Substitutions in a minibinder against a bacterial DUF5678 domain-containing protein

Target sequence: MTDKKRFLEKNSILIKEFDRYVLEHPAFANKIPDNALVVMHLEGDDEFNNWAKETAQSVAEKDNPIVYVTITELKPVRSRIEKLKLELAA

Starting binder, 87 residues: ESEAIRLLKKLKKVGPDETREVFLLFVDEILKKAKSFSSFKEFYSAVYNLMKKELSGVKDKKVVANIFLLFRLNGFNMRLAFDEARQ

Predicted complex (target, then binder):
């Protein structure tokens, strides 16, 4: 997997979490300008953060303020299965 | 195009757990024609206008607001996907 592909996948994961966060906290959207490029950073991942910053700066138009959202802590990923049933087919 | 409309109609019906995923599938359908747009701005406007048209009759304003919120938050992500789709 190329570095660009890996960064795009990480970006997709992080914006997914931010989308969910803002939908759960809709008043937070008021802090984000309508035409802003929302750029995800993850504290401790300098390589990804540099890629995201450089990419955003390269594509931003004059009317696109760049807003950096730095995630400082993510909850661990856990299974969403609450209950299950296992059956062996003969 | 008709698959994009189908996804927008589905978007009006799904709960909050599925809204983001269906929204991005809708964007992906438009992205299949990324090369037909002269610019990202043209693509972005096309997505917006289609959403505005299809969602204009929806009574639940929270549903509509959430969909447009997702559109607003994913500008950079859509730009990246648009650039990728044109390569």
């Amino acid at each position: 997997m190329t570095d660009k592909k890996r960064f795009l996948e990480k970006n997709s994961i992080l914006i997914k979490e931010f989308d969910r966060y803002v939908l759960e906290h809709p008043a937070f959207a008021n802090k984000i300008p309508d035409n802003a490029l929302v750029v995800m950073h993850l504290e401790g991942d300098d390589e990804f953060n540099n890629w995201a910053k450089e990419t955003a700066q390269s594509v931003a138009e004059k009317d696109n303020p760049i807003v950096y959202v730095t995630i400082t802590e993510l909850k661990p990923v856990r299974s969403r299965i609450e209950k299950l049933k296992l059956e062996l087919a003969a | 195009e008709s698959e994009a409309i189908r996804l927008l109609k589905k978007l009006k019906k799904v709960g909050p757990d599925e809204t983001r995923e269906v929204f991005l599938l809708f964007v992906d359908e438009i992205l299949k024609k990324a090369k037909s747009f002269s610019s990202f701005k043209e693509f972005y406007s096309a997505v917006y206008n289609l959403m505005k048209k299809e969602l204009s009759g929806v009574k639940d304003k929270k549903v509509v607001a959430n969909i447009f919120l997702l559109f607003r938050l994913n500008g950079f992500n859509m730009r990246l996907a648009f650039d990728e789709a044109r390569q």

The binder met the target mainly through its fourth helix. N66, L69, L70 and L73 covered a patch around target V22 and L23, while F76 sat among largely nonpolar residues, including target V39 and V59. Binder R72 paired with target D34, and both N74 and the second helix's R20 engaged target D19. No binder was made or assayed; all structures and binding effects were predicted.

The first mutant combined L to F at position 69 with L to Y at position 73. L69 had touched target V22 and A29, and L73 target D19 and V22. According to the model, the pair likely diminished binding greatly. No reliable pose emerged, possibly because the rings crowded the patch.

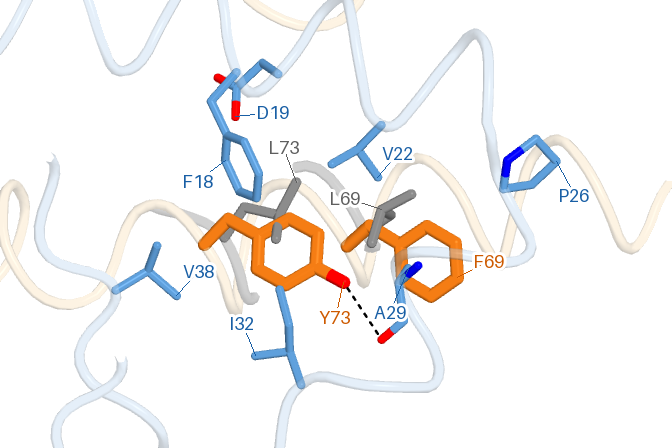
L to F at position 69 and L to Y at position 73 near target D19, V22 and A29, with old side chains gray, new ones orange and target residues blue. In every panel, a dashed line is a polar contact in that particular model; the text goes by what most predictions agree on, which may be fewer bonds.

R to K at position 20 was paired with L to I at position 80. Binder R20 had contacted target K16 and formed a salt bridge with D19; L80 had touched target L8. These substitutions sharply weakened predicted affinity. The binder could not be placed with confidence, leaving the cost of two conservative changes unexplained.

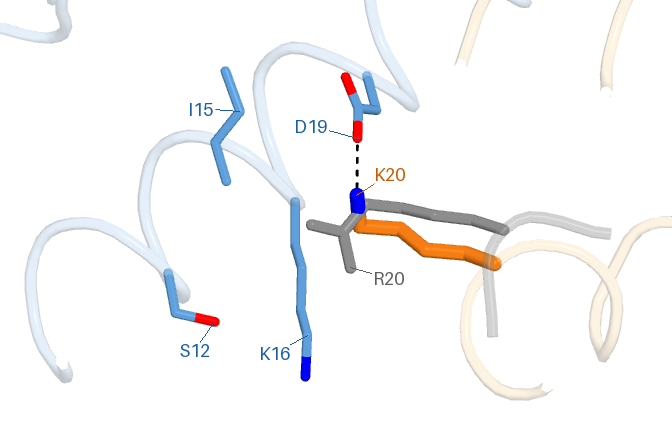
R to K at position 20 near target K16 and D19.

L to Y at position 73 and N to K at position 74 replaced a leucine lying against target D19 and V22 and an asparagine hydrogen-bonded to D19. With them, computed affinity fell steeply. The pose was again uncertain. Y73 was common to both mutants altered here, suggesting a poor fit, although it was not isolated.

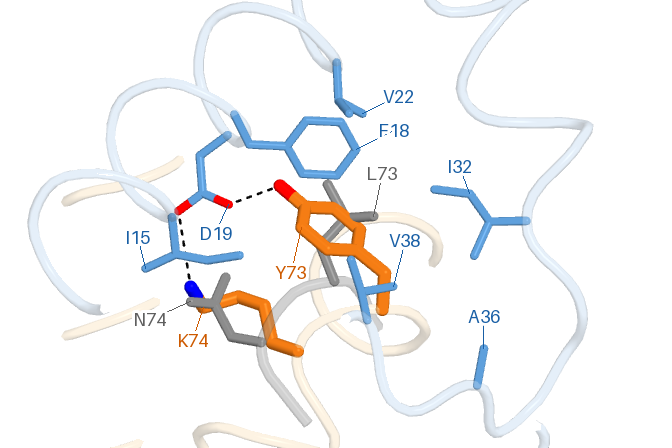
L to Y at position 73 and N to K at position 74 near target I15, D19 and V22.

R to E at position 72 accompanied N to G at position 74. R72 had bridged to target D34 and hydrogen-bonded to the backbone of A29 and I32; N74 had bonded to target D19. Afterward, the modelled complex showed severely impaired binding. E72 only grazed target A36, and G74 made no stable contact. Losing both polar anchors probably contributed.

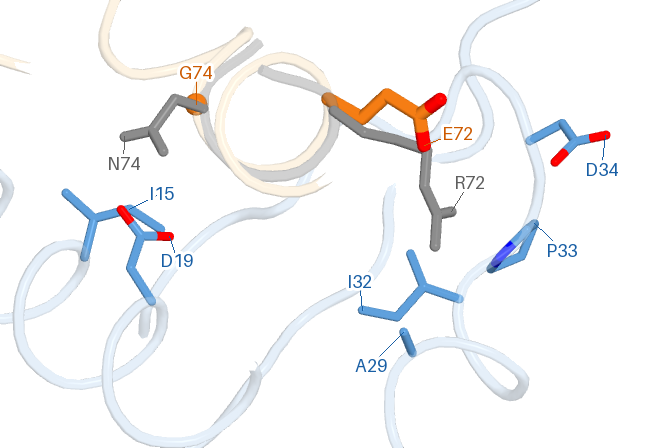
R to E at position 72 and N to G at position 74 near target D19, I32 and D34.

E to D at position 21 came with F to L at position 76. E21, in the second helix, had lacked a stable contact, whereas F76 had rested against target V39, T55, A56 and V59. The pair tended to worsen predicted binding greatly. L76 touched target L37, T55 and A56 but missed V39 and V59, perhaps underfilling the site. Binder R20 also lost its salt bridge.

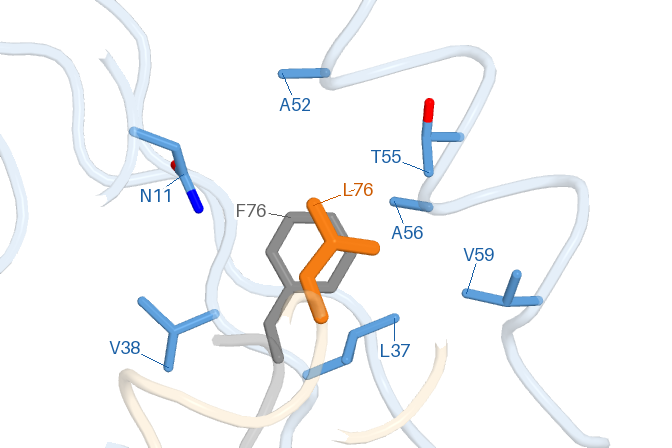
F to L at position 76 near target L37, T55 and V59.

L to F at position 69 and F to I at position 76 altered the residues facing target V22 and A29 and the V39 site, respectively. The model indicated a large loss of binding. F69 contacted target F18, V22 and I32, while I76 fell short of target V59 and R72 lost its bond to target I32. Excess bulk at 69 and reduced reach at 76 were both plausible causes.

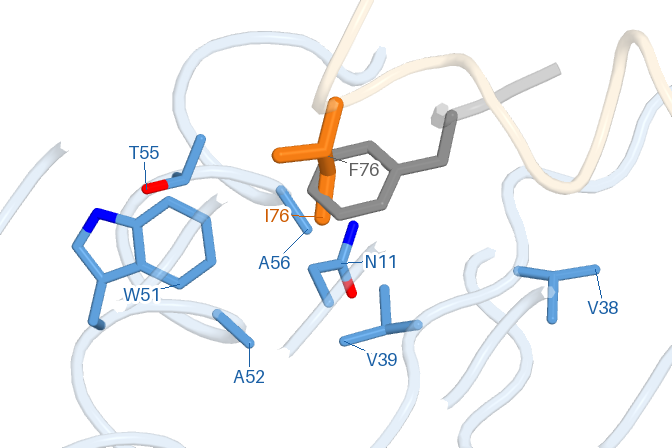
F to I at position 76 near target V39, T55 and A56.

R to K at position 72 and F to S at position 76 replaced the partners of target D34 and V39. They weakened expected affinity greatly, and no dependable pose was found. Lysine kept the charge but probably could not reproduce arginine's spread of hydrogen bonds, and serine offered little nonpolar surface.

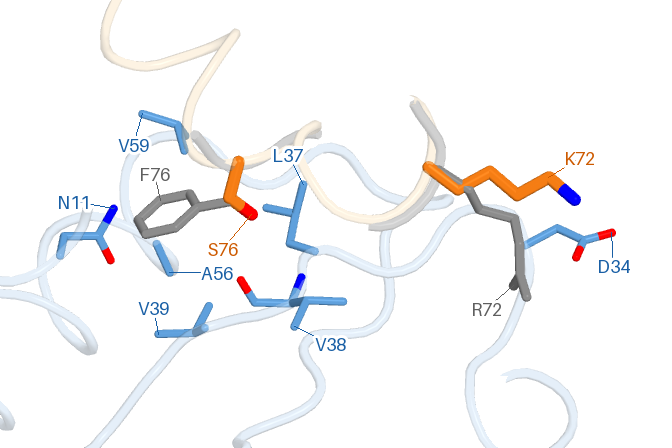
R to K at position 72 and F to S at position 76, laid onto the parent's pose near target D34, V39 and V59.

R to L at position 72 and F to I at position 76 changed the same two contacts. With this pair, predicted affinity fell. L72 merely brushed target I32, D34 and their neighbours, and I76 again missed target V59. Leucine cannot form arginine's polar bonds, which may explain part of the decline.

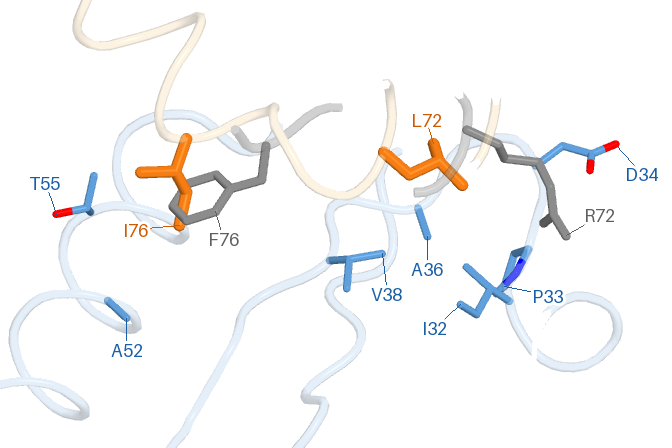
R to L at position 72 and F to I at position 76 near target I32, D34 and T55.

Still on the starting sequence, R to H at position 20 was combined with G to R at position 75. Binder R20 had touched target K16 and D19; G75 had no lasting contact. Following the substitutions, the complex showed improved computed binding. H20 kept both contacts, hydrogen-bonding to target D19, and R75 reached target N35 and L37. Added surface at 75, or less positive charge beside target K16, could have helped. This mutant became the parent sequence.

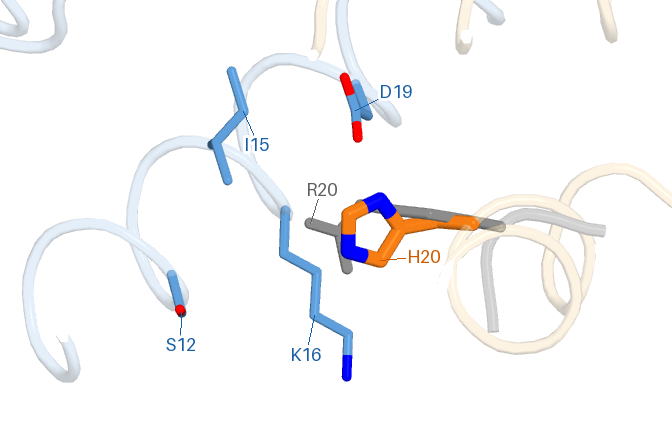
R to H at position 20 near target K16 and D19.

N to Y at position 74 and F to M at position 76 replaced the partners of target D19 and the V39 site. The pair tended to leave predicted binding about the same and was not retained. Y74 lay against target S12 and I15, and M76 against target L37, W51, T55 and A56. New packing may have offset the lost hydrogen bond and phenyl contacts.

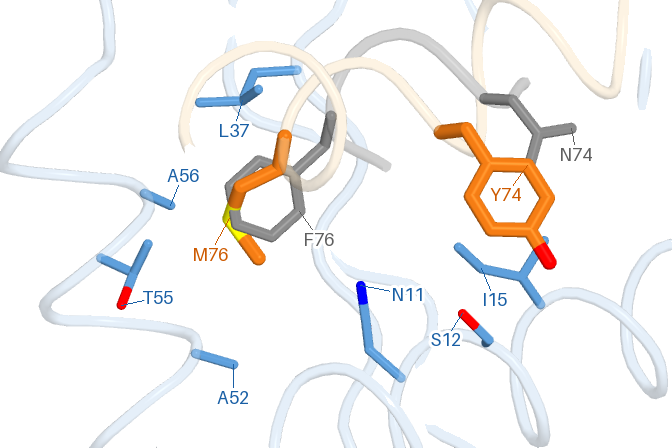
N to Y at position 74 and F to M at position 76 near target S12, I15, L37 and T55.

H to N at position 20 was joined by R to I at position 79. H20 had engaged target K16 and D19; R79 had touched target V59 and hydrogen-bonded to its backbone. The model suggested little effect on binding, and the parent sequence was kept. N20 still touched target D19 and I79 target V59, implying that neither hydrogen bond was essential.

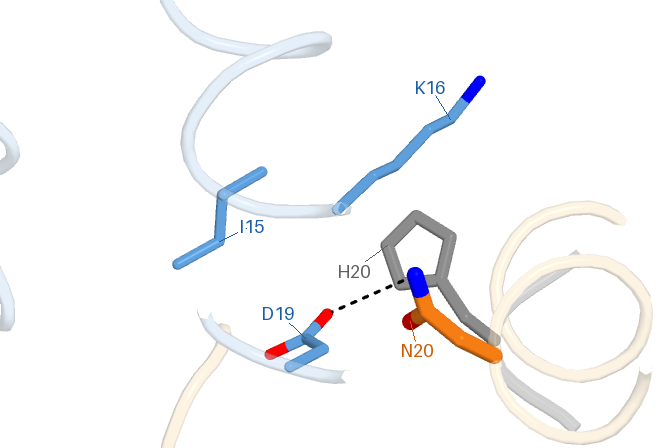
H to N at position 20 near target K16 and D19.

R to L at position 75 and R to I at position 79 removed the arginines lying against target N35 and L37 and against V59, respectively. They left computed affinity roughly as it was and were not adopted. Both replacements touched the same residues, so packing seemed to matter more here than charge.

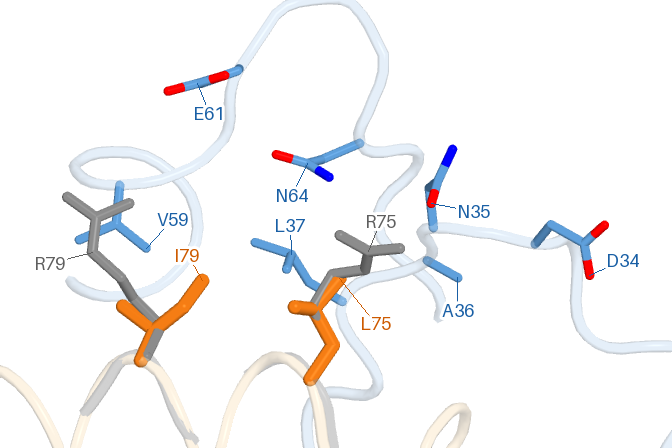
R to L at position 75 and R to I at position 79 near target N35, L37 and V59.

N to W at position 74 and R to V at position 79 replaced side chains hydrogen-bonded to target D19 and V59. With them, modelled affinity fell. W74 kept a bond to target D19 and added I15 and K16, while V79 still touched target V59. The large ring may have shifted the helix, since R72 lost its bond to target A29 and L73 its contact with target I32.

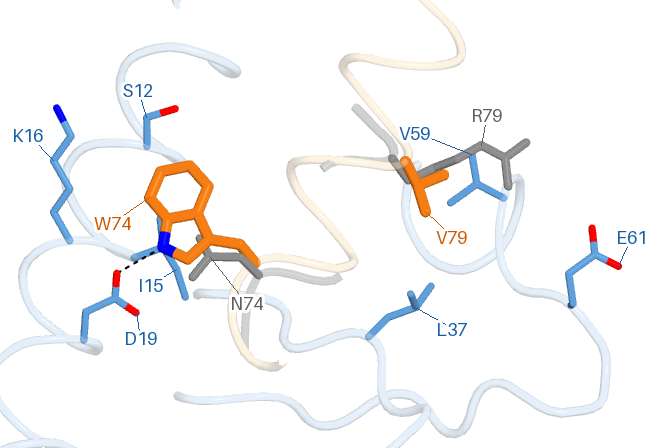
N to W at position 74 and R to V at position 79 near target I15, D19 and V59.

L to I at position 69 was paired with L to N at position 80. L69 had touched target V22 and A29, and L80 target L8. The resulting complex showed essentially unchanged predicted binding, and the parent sequence stood. I69 retained target A29 and N80 retained target L8, suggesting some latitude at both positions.

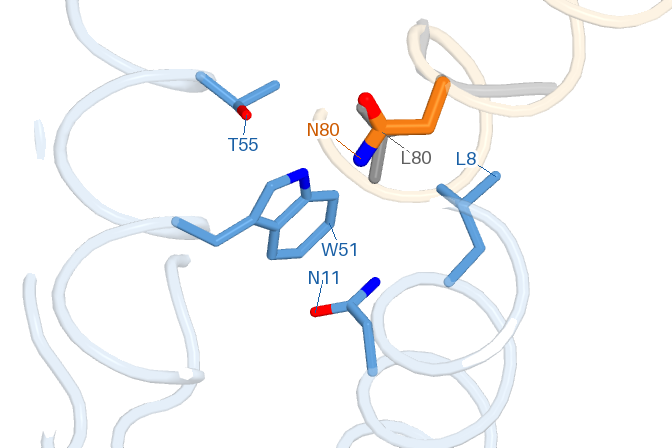
L to N at position 80 near target L8 and W51.

N to T at position 74 and R to K at position 79 again changed the partners of target D19 and V59. The pair tended to make computed binding much worse. T74 only skimmed target I15, and K79 touched target V59 without the backbone bond. Binder L69, L70 and L73 also shed contacts, so the loss probably reflected missing hydrogen bonds without enough compensating packing.

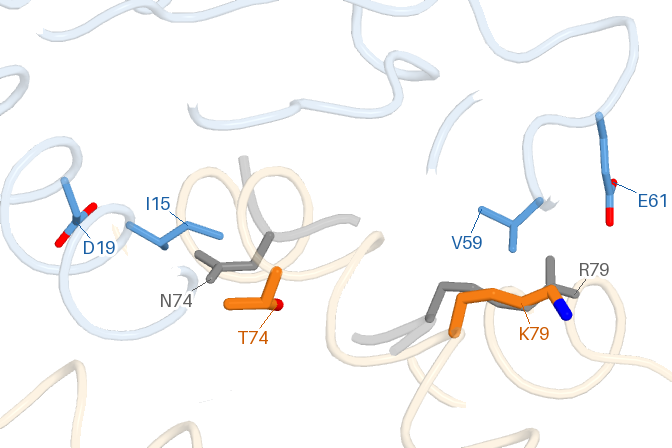
N to T at position 74 and R to K at position 79 near target I15, D19 and V59.

L to V at position 69 came with L to V at position 70. L69 had touched target V22 and A29, and L70 target D19 and L23. By the model's account, the pair likely enhanced binding, and it was retained. V69 contacted target L23 and A29, V70 kept its partners, and binder P16 and T19 reached target L23. The shorter side chains may have let the second helix settle closer.

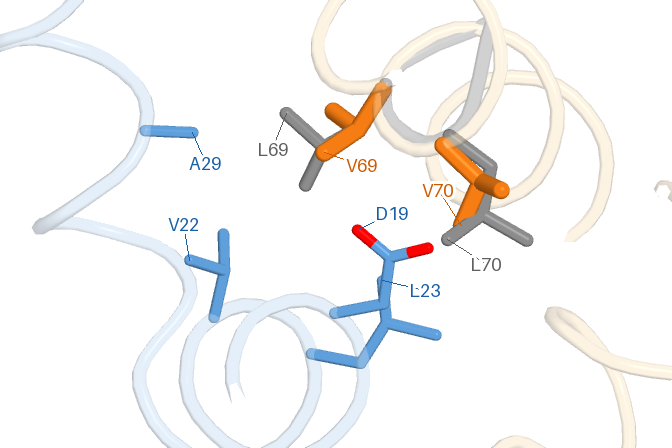
L to V at positions 69 and 70 near target D19, V22, L23 and A29.

The best design carried H20, V69, V70 and R75 and was predicted to bind far better than the starting binder.

Final sequence: ESEAIRLLKKLKKVGPDETHEVFLLFVDEILKKAKSFSSFKEFYSAVYNLMKKELSGVKDKKVVANIFVVFRLNRFNMRLAFDEARQ

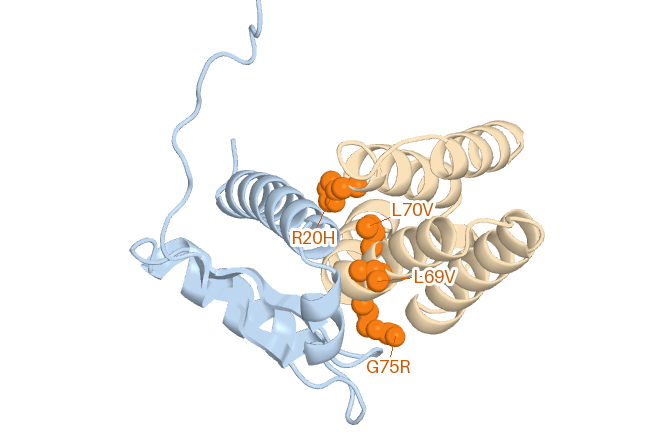
The whole final complex, with the target pale blue, the binder pale orange and side chains that differ from the start as orange spheres.

Overall, the predictions favored an interface carried by the binder's fourth helix, although paired substitutions left each residue's role an inference. They favored arginine at 72 for target D34 and the nearby backbone, leucine at 73 for target F18, V22 and I32, and asparagine at 74 for target D19. Phenylalanine at 76 suited the site around target V39 and V59, with methionine a comparable alternative when paired with tyrosine at 74.

Around this core, the predictions favored compact valines at 69 and 70 beside target L23, histidine or asparagine at 20 beside target D19, and arginine or leucine at 75 to reach target N35 and L37. Position 79 accepted arginine or isoleucine against target V59. Choices to avoid, each seen only in mutants with weaker predicted binding, included aromatic rings at 69 or 73, replacement of R72, leucine, isoleucine or serine at 76, lysine at 20, and glycine, threonine, lysine or tryptophan at 74.